Client: A phenylalanine sits in a loop at the binding site of my target, a RING-type E3 ubiquitin transferase from Ecdysozoa. My starting binder is an antibody Fv.

Target: MLPCTSHLSPLSHATDPLMQTLMEDPVELPSGVVMDRPTIVRHLLNDPTDPFTRQPLSEEQLLPAETLKKEIRDWIAAKNNSRSSS

Starting design: VH: QVQLQESGAELVRPGASVKLSCKASGYTSTNRYMNWVKQRPGQGLEWIGNIYPRNGETNYNQKFKDKATLTVDKSSNTAYIQLSSPTSEDSAVYYCTRIYYSLQYWGQGTTLTVSA VL: DIQLTQSPALMSASPGEKVTMTCSASSSVSTIYWYQQKPRSSPKPWIYLTSNLASGVPARFSGSGSGTSYSLTISSMEAEDAATYYCQQWYGNTLTFGGGTKLELK

The predicted pose of the binder on its target:
Amino acid sequence: MLPCTSHLSPLSHATDPLMQTLMEDPVELPSGVVMDRPTIVRHLLNDPTDPFTRQPLSEEQLLPAETLKKEIRDWIAAKNNSRSSS
Amino acid sequence: QVQLQESGAELVRPGASVKLSCKASGYTSTNRYMNWVKQRPGQGLEWIGNIYPRNGETNYNQKFKDKATLTVDKSSNTAYIQLSSPTSEDSAVYYCTRIYYSLQYWGQGTTLTVSA
Amino acid sequence: DIQLTQSPALMSASPGEKVTMTCSASSSVSTIYWYQQKPRSSPKPWIYLTSNLASGVPARFSGSGSGTSYSLTISSMEAEDAATYYCQQWYGNTLTFGGGTKLELK
Repeated sequence: MLPCTSHLSPLSHATDPLMQTLMEDPVELPSGVVMDRPTIVRHLLNDPTDPFTRQPLSEEQLLPAETLKKEIRDWIAAKNNSRSSS
Repeated sequence: QVQLQESGAELVRPGASVKLSCKASGYTSTNRYMNWVKQRPGQGLEWIGNIYPRNGETNYNQKFKDKATLTVDKSSNTAYIQLSSPTSEDSAVYYCTRIYYSLQYWGQGTTLTVSA
Repeated sequence: DIQLTQSPALMSASPGEKVTMTCSASSSVSTIYWYQQKPRSSPKPWIYLTSNLASGVPARFSGSGSGTSYSLTISSMEAEDAATYYCQQWYGNTLTFGGGTKLELK
């Protein structure tokens, strides 16, 4: 049996840069940085700027990162299928 | 796949305005900054400025604010840099660069030669 | 504007040696990007958001730092690592590059 975790490791770019956790709803900032939506929305409540560039930022400027979201969901699905094979 | 395709090499006379282009492909977004970078032969990287295509707002390195004008054509996903009154000091490779999904992408560079 | 100072400007290392180069900011920044450039080539993304390796970058590379002090480390030099490395930041109104560290194979 191949180790389940060897091909289920998170992609490095799938981790929120502030929380360092796997993103569930990734969004891209105008700077091109990707963050999890809850993380950036919470930040914007206190400070309406990009946390990295300090450029003005509002929630309407966030772009859903649909390609990355699909990659994350596929990785989770692969992890679950690997677990169910036992 | 994201690609930044820059226009071809240019040879211009001093004073003749020149406009270089950078076409983004692989996705379309008016909601990401595009940066321009200058590199003279044997020299380091100099940031010229960037443009936010959604609203056309620009940020310039003060050194270049009277030299460079950044624009975009959103319909073709193409960014432009126009250099006014070129001199031999403007002979360089010009790169466009953009961050996409936290990864930096660079065009292949456009060589501009300003003849004497 | 925030200035980035890279040190050293030029260095050499033998295969297997540990290499460390620094990028110092004139005031605090949020994050640093690193690029590798070889002659006659465009810069390649190397490290993003201070510590994350770009795709295809060997695991012997690492990045660290915060505030005004950042570094790029190669745990064991290989011949292919000879290149010029640039740091870059964007905090506030301007984006700036460091002057570069040229790393040569000894």

Consultant: The structures and outcomes here are all computed, with no measured affinities behind them. H: and L: mark the antibody's heavy and light chains, each numbered sequentially. Unprefixed residues, such as that phenylalanine, F52, are the target's.

Client: What does H:N31R/L:I32V do?

Consultant: In CDR-H1, H:N31 hydrogen-bonds to the Q61 backbone and rests against Q61 and L63, while L:I32 has no stable contact. The pair is predicted to be neutral, so the start remains the running best. Arginine bonds to the E60 and L62 backbones, and H:R54 gains a salt bridge with E60. Lost hydrogen bonds, including H:Y52 to Q61 and L:G92 to Q55, may offset that.

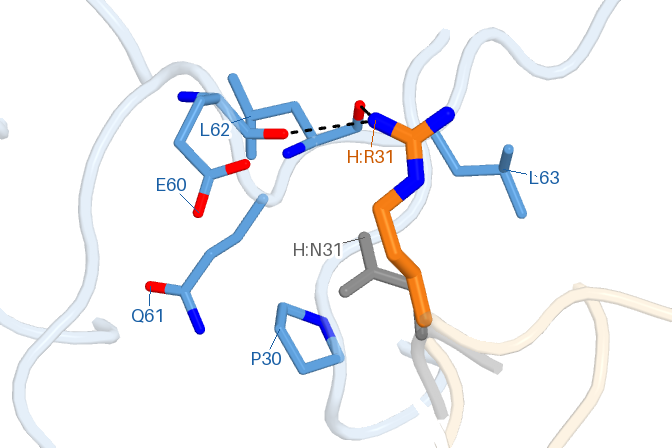
H:N31R near E60, Q61, L62 and L63, with the old side chain gray, the new one orange and target residues blue. Dashes in these pictures mark polar contacts in a single prediction; the description keeps to bonds found in a majority of the models.

Client: And L:W90E/L:Y91W, in CDR-L3?

Consultant: L:W90 lies against S31, T53 and Q55, and L:Y91 against R54. This variant is predicted to bind far more weakly, and no reliable pose emerges. Glutamate probably cannot replace tryptophan's broad surface, though either substitution could be responsible.

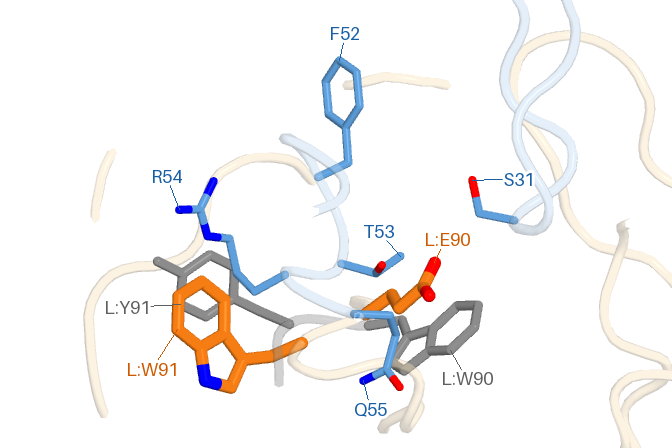
L:W90E/L:Y91W beside S31, T53, R54 and Q55.

Client: How about L:L49A/L:L53I?

Consultant: Both are in CDR-L2, where L:L49 nestles among P17, V33 and F52 and L:L53 makes no lasting contact. The pair badly underperforms in silico, leaving the binding mode uncertain. Alanine may be too short for that hydrophobic patch.

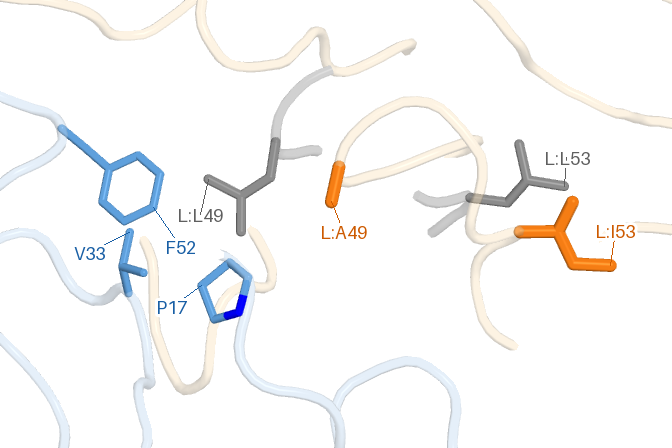
L:L49A/L:L53I with P17, V33 and F52.

Client: What about H:Y52R/L:W90Y?

Consultant: H:Y52, in CDR-H2, covers P30 and hydrogen-bonds to Q61; L:W90 spans S31, T53 and Q55. A large loss of affinity is expected, with no dependable pose. Losing the ring against proline, or shrinking the tryptophan, could explain it.

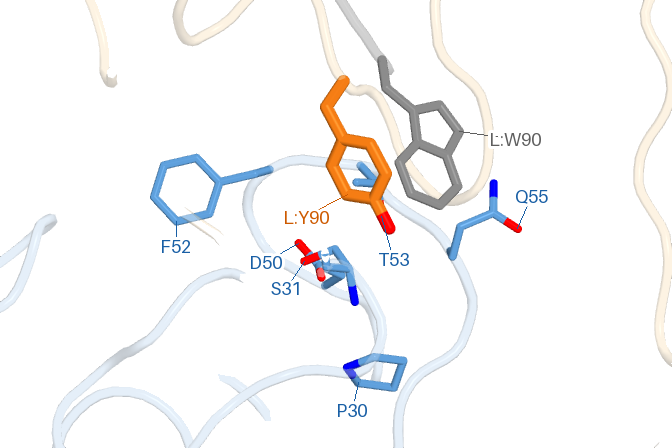
L:W90Y near S31, T53 and Q55.

Client: What happens with H:N59T/H:Y101F/L:G92H?

Consultant: H:N59 grazes Q55. H:Y101, in CDR-H3, bonds through its backbone to E28 and G32 and leans on E28, V34, A65 and L68. L:G92 uses its backbone to bond with T53 and Q55. The combination is predicted to be strongly deleterious. Without a credible pose, I cannot say which substitution matters.

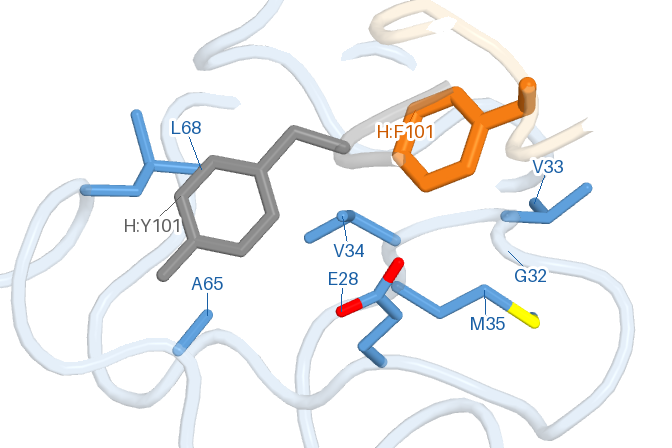
H:Y101F among E28, G32, V34, A65 and L68.

Client: And H:Y101W alone?

Consultant: That replaces the same tyrosine, lying across E28, V34, A65 and L68. It is predicted to weaken binding greatly, and the complex cannot be placed with confidence. The larger ring may not fit while the backbone holds its bonds to E28 and G32.

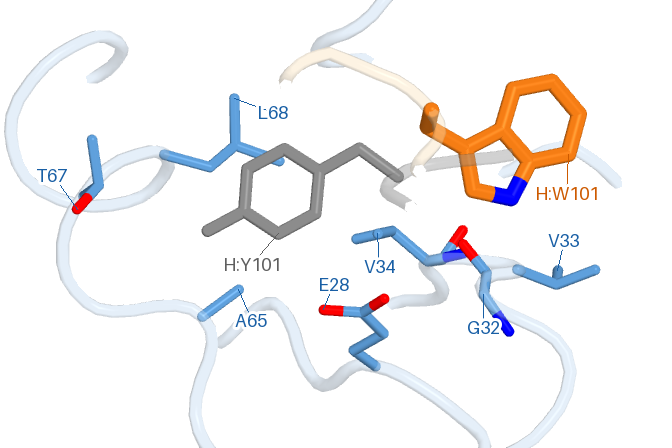
H:Y101W beside E28, G32, V34 and L68.

Client: What of L:S30G/L:L53G/L:Y91G?

Consultant: L:S30, in CDR-L1, touches F52 and hydrogen-bonds to its backbone. L:L53 has no steady partner, and L:Y91 meets R54. This variant underperforms in silico. The glycines only brush the target, and heavy-chain hydrogen bonds to E60 and Q61 disappear too. Removing side chains plausibly loosens the whole fit.

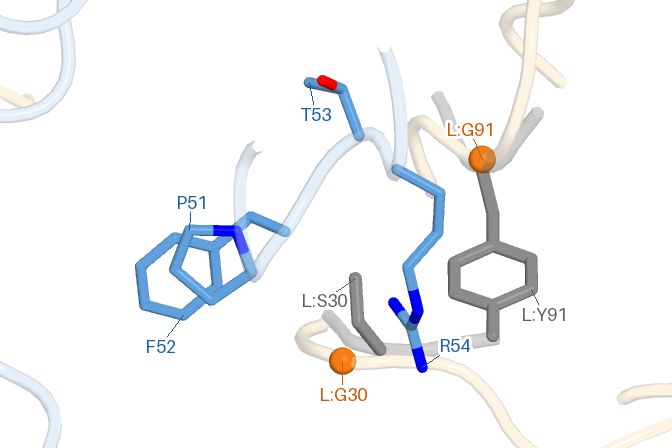
L:S30G/L:Y91G near P51, F52, T53 and R54.

Client: And L:L49A by itself?

Consultant: This isolates the leucine touching P17, V33 and F52. Affinity is expected to fall sharply, with no trustworthy pose. That substitution could account for the earlier L:L49A/L:L53I result, and it suggests the patch needs substantial nonpolar bulk.

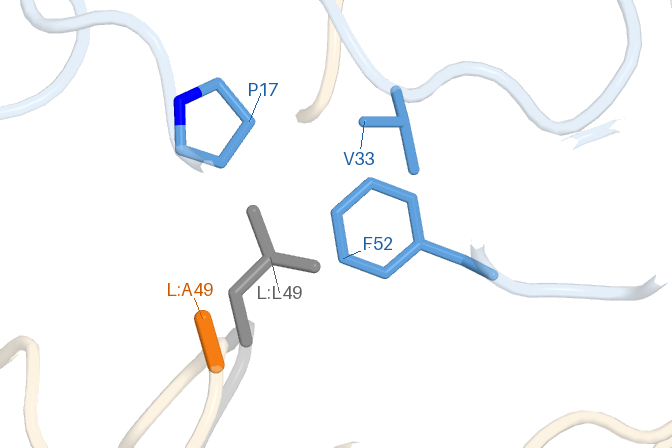
L:L49A facing P17, V33 and F52.

Client: How does H:R32H/H:Y101W/L:L49M fare?

Consultant: H:R32 forms a salt bridge with E28, H:Y101 lies along E28 and V34, and L:L49 fills the patch by F52. Much weaker binding is predicted, and the pose is unresolved. H:Y101W is very costly alone, so this says little about the other substitutions.

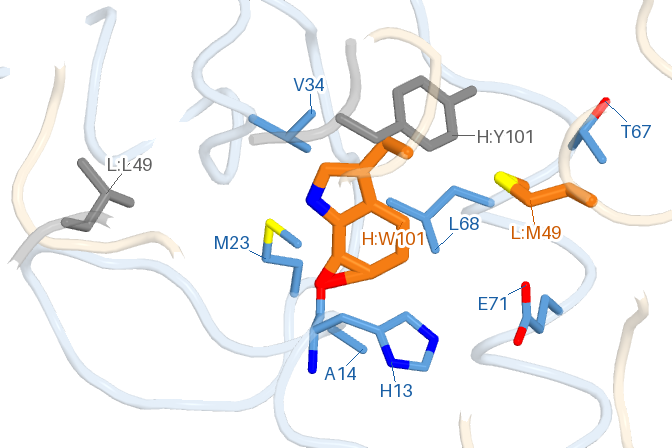
H:Y101W/L:L49M with H13, M23, V34 and L68.

Client: What about H:N31K?

Consultant: This again replaces the asparagine contacting Q61 and L63. It is predicted to bind more tightly and becomes the running best. Lysine bonds to the E60 backbone and lies against Q61. H:S29 and H:R32 now touch L63, and H:R54 trades its backbone bond with E60 for a salt bridge. The arginine variant makes similar gains, but lysine preserves the H:Y52 and L:G92 bonds, which may be the difference.

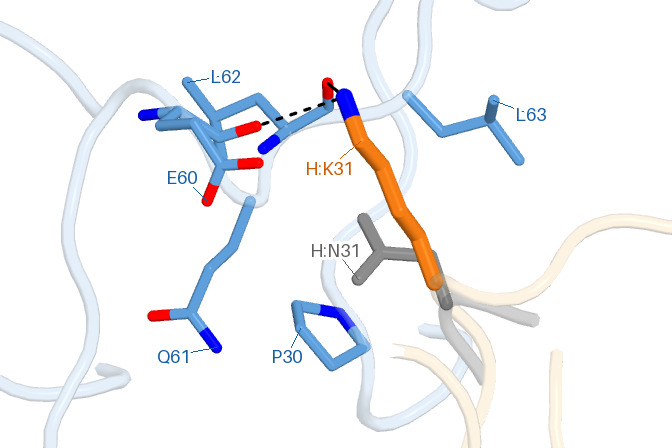
H:N31K near E60, Q61 and L63.

Client: On that design, what does H:Y100F/H:Y101F/L:Y91A do?

Consultant: H:Y100 skims E28 and G32, H:Y101 now bonds to the G32 backbone and touches V34, and L:Y91 meets R54. The variant underperforms heavily in silico and has no convincing pose. Lost hydroxyls or lost packing on R54 might be the cause.

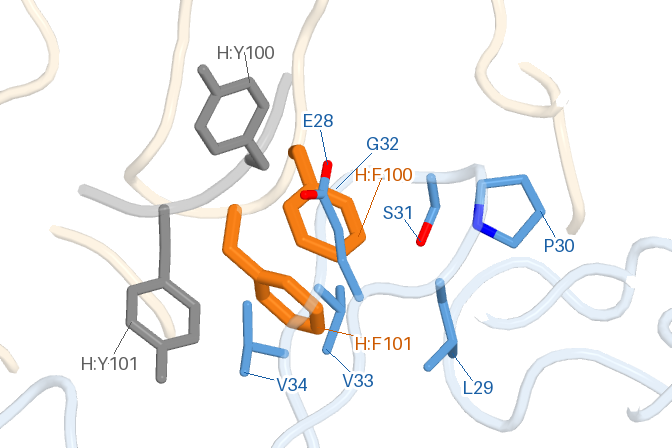
H:Y100F/H:Y101F beside E28, G32 and V34.

Client: And H:K31F/H:E57N/H:Y100N?

Consultant: H:K31 engages E60 and Q61, H:E57 has no stable contact, and H:Y100 only grazes E28 and G32. These are predicted to weaken binding severely, leaving no reliable pose. Phenylalanine's side chain cannot hydrogen-bond as lysine's does, which may contribute.

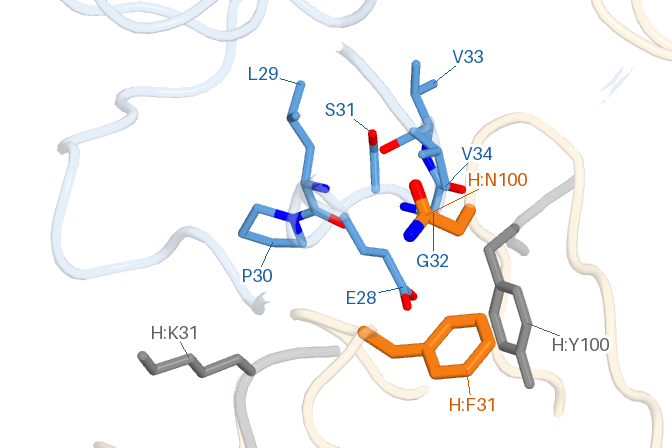
H:K31F/H:Y100N with E28, P30 and G32.

Client: What about L:Y48E/L:L49I/L:G92E?

Consultant: The framework residue L:Y48 brushes S12 and H13, L:L49 touches P17, V33 and F52, and L:G92 bonds to T53 and Q55. The set is expected to reduce affinity greatly. L:E48 makes no steady contact and L:I49 loses V33, while L:E92 keeps the backbone bonds and adds contact with R54. Such modest changes do not explain so large a drop.

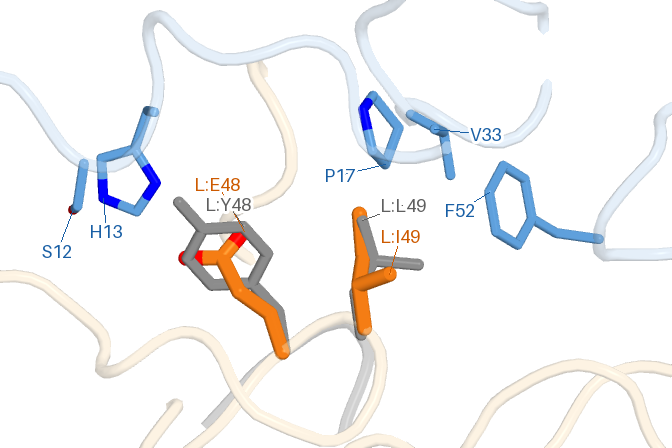
L:Y48E/L:L49I near S12, H13, P17, V33 and F52.

Client: And H:Y52W/H:Y101F/L:N93H?

Consultant: H:Y52 contacts P30 and Q61, H:Y101 contacts G32 and V34, and L:N93 hydrogen-bonds to Q55. The prediction is strongly deleterious, with the pose in doubt. Every variant containing H:Y101F so far fares poorly, but none isolates it.

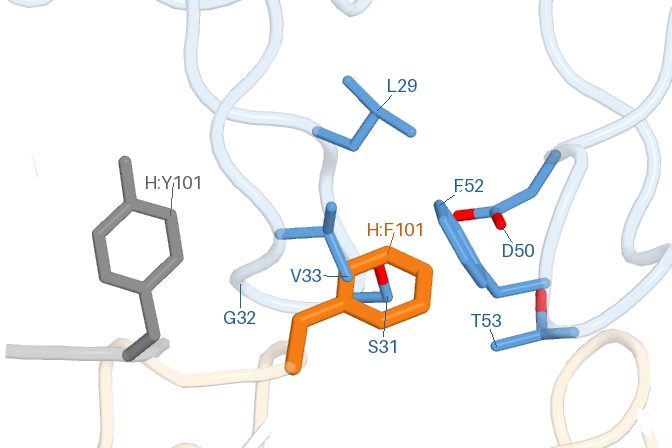
H:Y101F near S31, G32 and V33.

Client: What does H:Y100Q/H:Y101Q do?

Consultant: It replaces the tyrosine skimming E28 and G32 and the one contacting G32 and V34. The pair outperforms the running best in silico and is carried forward. H:Q100 hydrogen-bonds to E28 and packs against it and G32. H:Q101 lies along V33 and V34, bonding to the V34 backbone. Flexible amides may suit this strand edge better than rings, even though the L:G92 and L:N93 bonds to Q55 are lost.

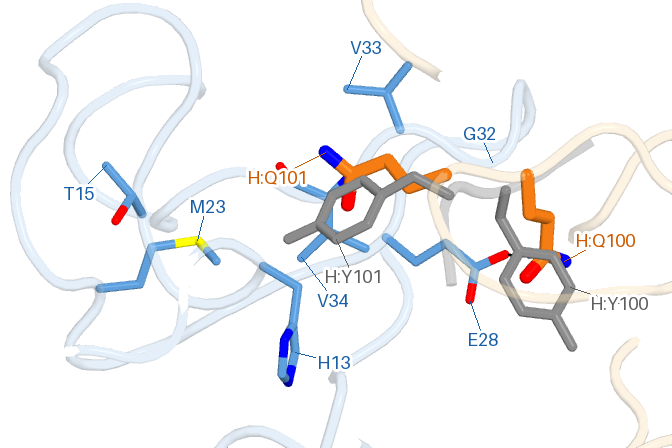
H:Y100Q/H:Y101Q along E28, G32, V33 and V34.

Client: How about H:E57N/H:S102H/L:N93P?

Consultant: H:E57 has no lasting contact, and at this stage H:S102 just brushes H13 and L:N93 just brushes Q55. Together the substitutions are expected to enhance affinity, giving a new running best. H:H102 pairs backbone to backbone with G32 and covers V33 and V34, while H:N57 and L:P93 add no direct contact. H:Q101 gives up V33 and its V34 bond but gains a backbone bond to E28, whose bond with H:Q100 goes. H:I99 meets G32, and L:G92 regains Q55. Histidine's packing is a plausible cause, though it is not isolated.

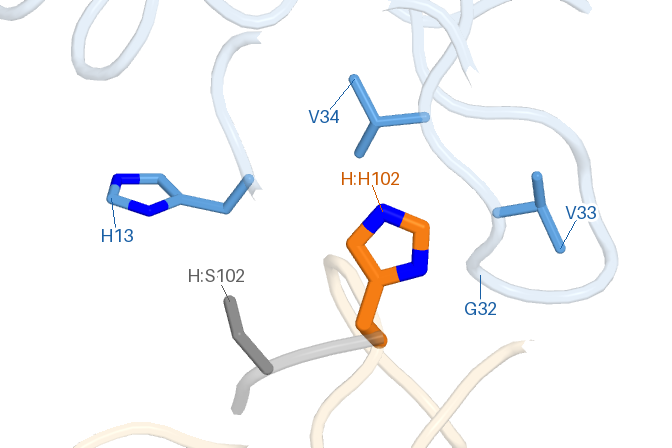
H:S102H beside H13, G32, V33 and V34.

Client: And H:Y33M/H:R54N?

Consultant: H:Y33 bonds backbone to backbone with P30 and touches P30 and Q55; H:R54 forms the salt bridge with E60. This variant is predicted to bind much more weakly. Methionine keeps P30 but loses Q55, asparagine has no steady contact, and H:Y52 loses its bond to Q61. The missing charge and missing ring probably both count.

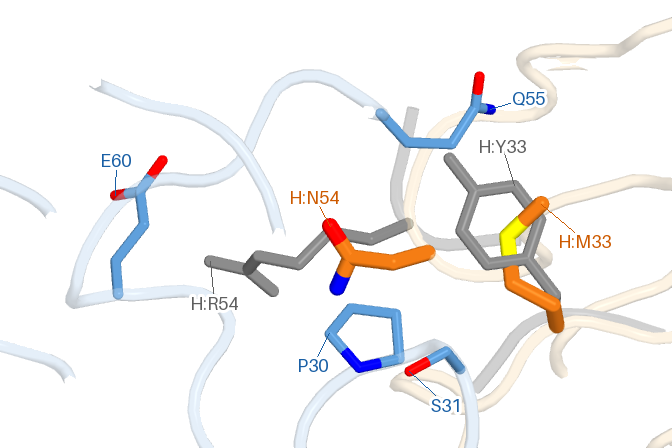
H:Y33M/H:R54N near P30, Q55 and E60.

Client: Which design is best overall?

Consultant: The one carrying H:N31K/H:E57N/H:Y100Q/H:Y101Q/H:S102H/L:N93P. It is predicted to bind far more tightly than the start, with a confidently modelled interface.

Final design: VH: QVQLQESGAELVRPGASVKLSCKASGYTSTKRYMNWVKQRPGQGLEWIGNIYPRNGNTNYNQKFKDKATLTVDKSSNTAYIQLSSPTSEDSAVYYCTRIQQHLQYWGQGTTLTVSA VL: DIQLTQSPALMSASPGEKVTMTCSASSSVSTIYWYQQKPRSSPKPWIYLTSNLASGVPARFSGSGSGTSYSLTISSMEAEDAATYYCQQWYGPTLTFGGGTKLELK

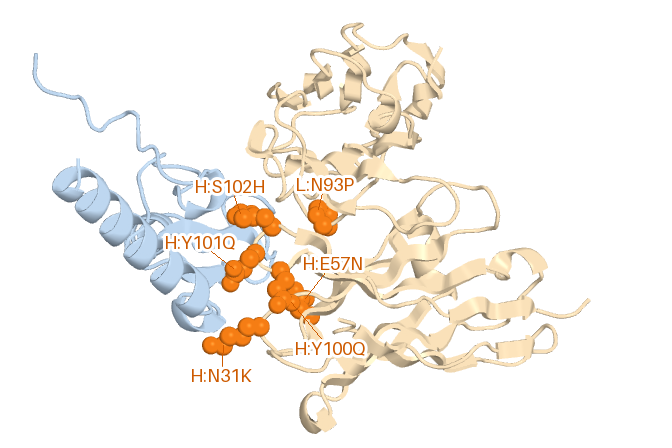
The final complex, with the target pale blue, the binder pale orange and side chains that differ from the start as orange spheres.

Client: So what does this target want from a binder?

Consultant: The predictions favor positive side chains near its glutamates: H:R32 at E28, H:R54 at E60, and H:K31 at the E60 backbone. Along G32 to V34, they favor backbone pairing with moderately sized polar residues, namely H:Q101 and H:H102, with H:Q100 alongside. P17 and F52 appear to need a leucine-sized hydrophobe at L:49, with L:S30 bonding to the F52 backbone. The best design also keeps aromatic H:Y33 and H:Y52 on P30, L:W90 across S31, T53 and Q55, and L:Y91 on R54, with L:G92 bonding to T53 and Q55.

The clearest things to avoid are alanine at L:49 and tryptophan at H:101, each predicted to be very costly alone. Phenylalanine at H:101, stripping light-chain contacts down to glycine, and replacing H:Y33, H:Y52, H:R54 or L:W90 also look unfavorable, though that evidence comes only from combined substitutions.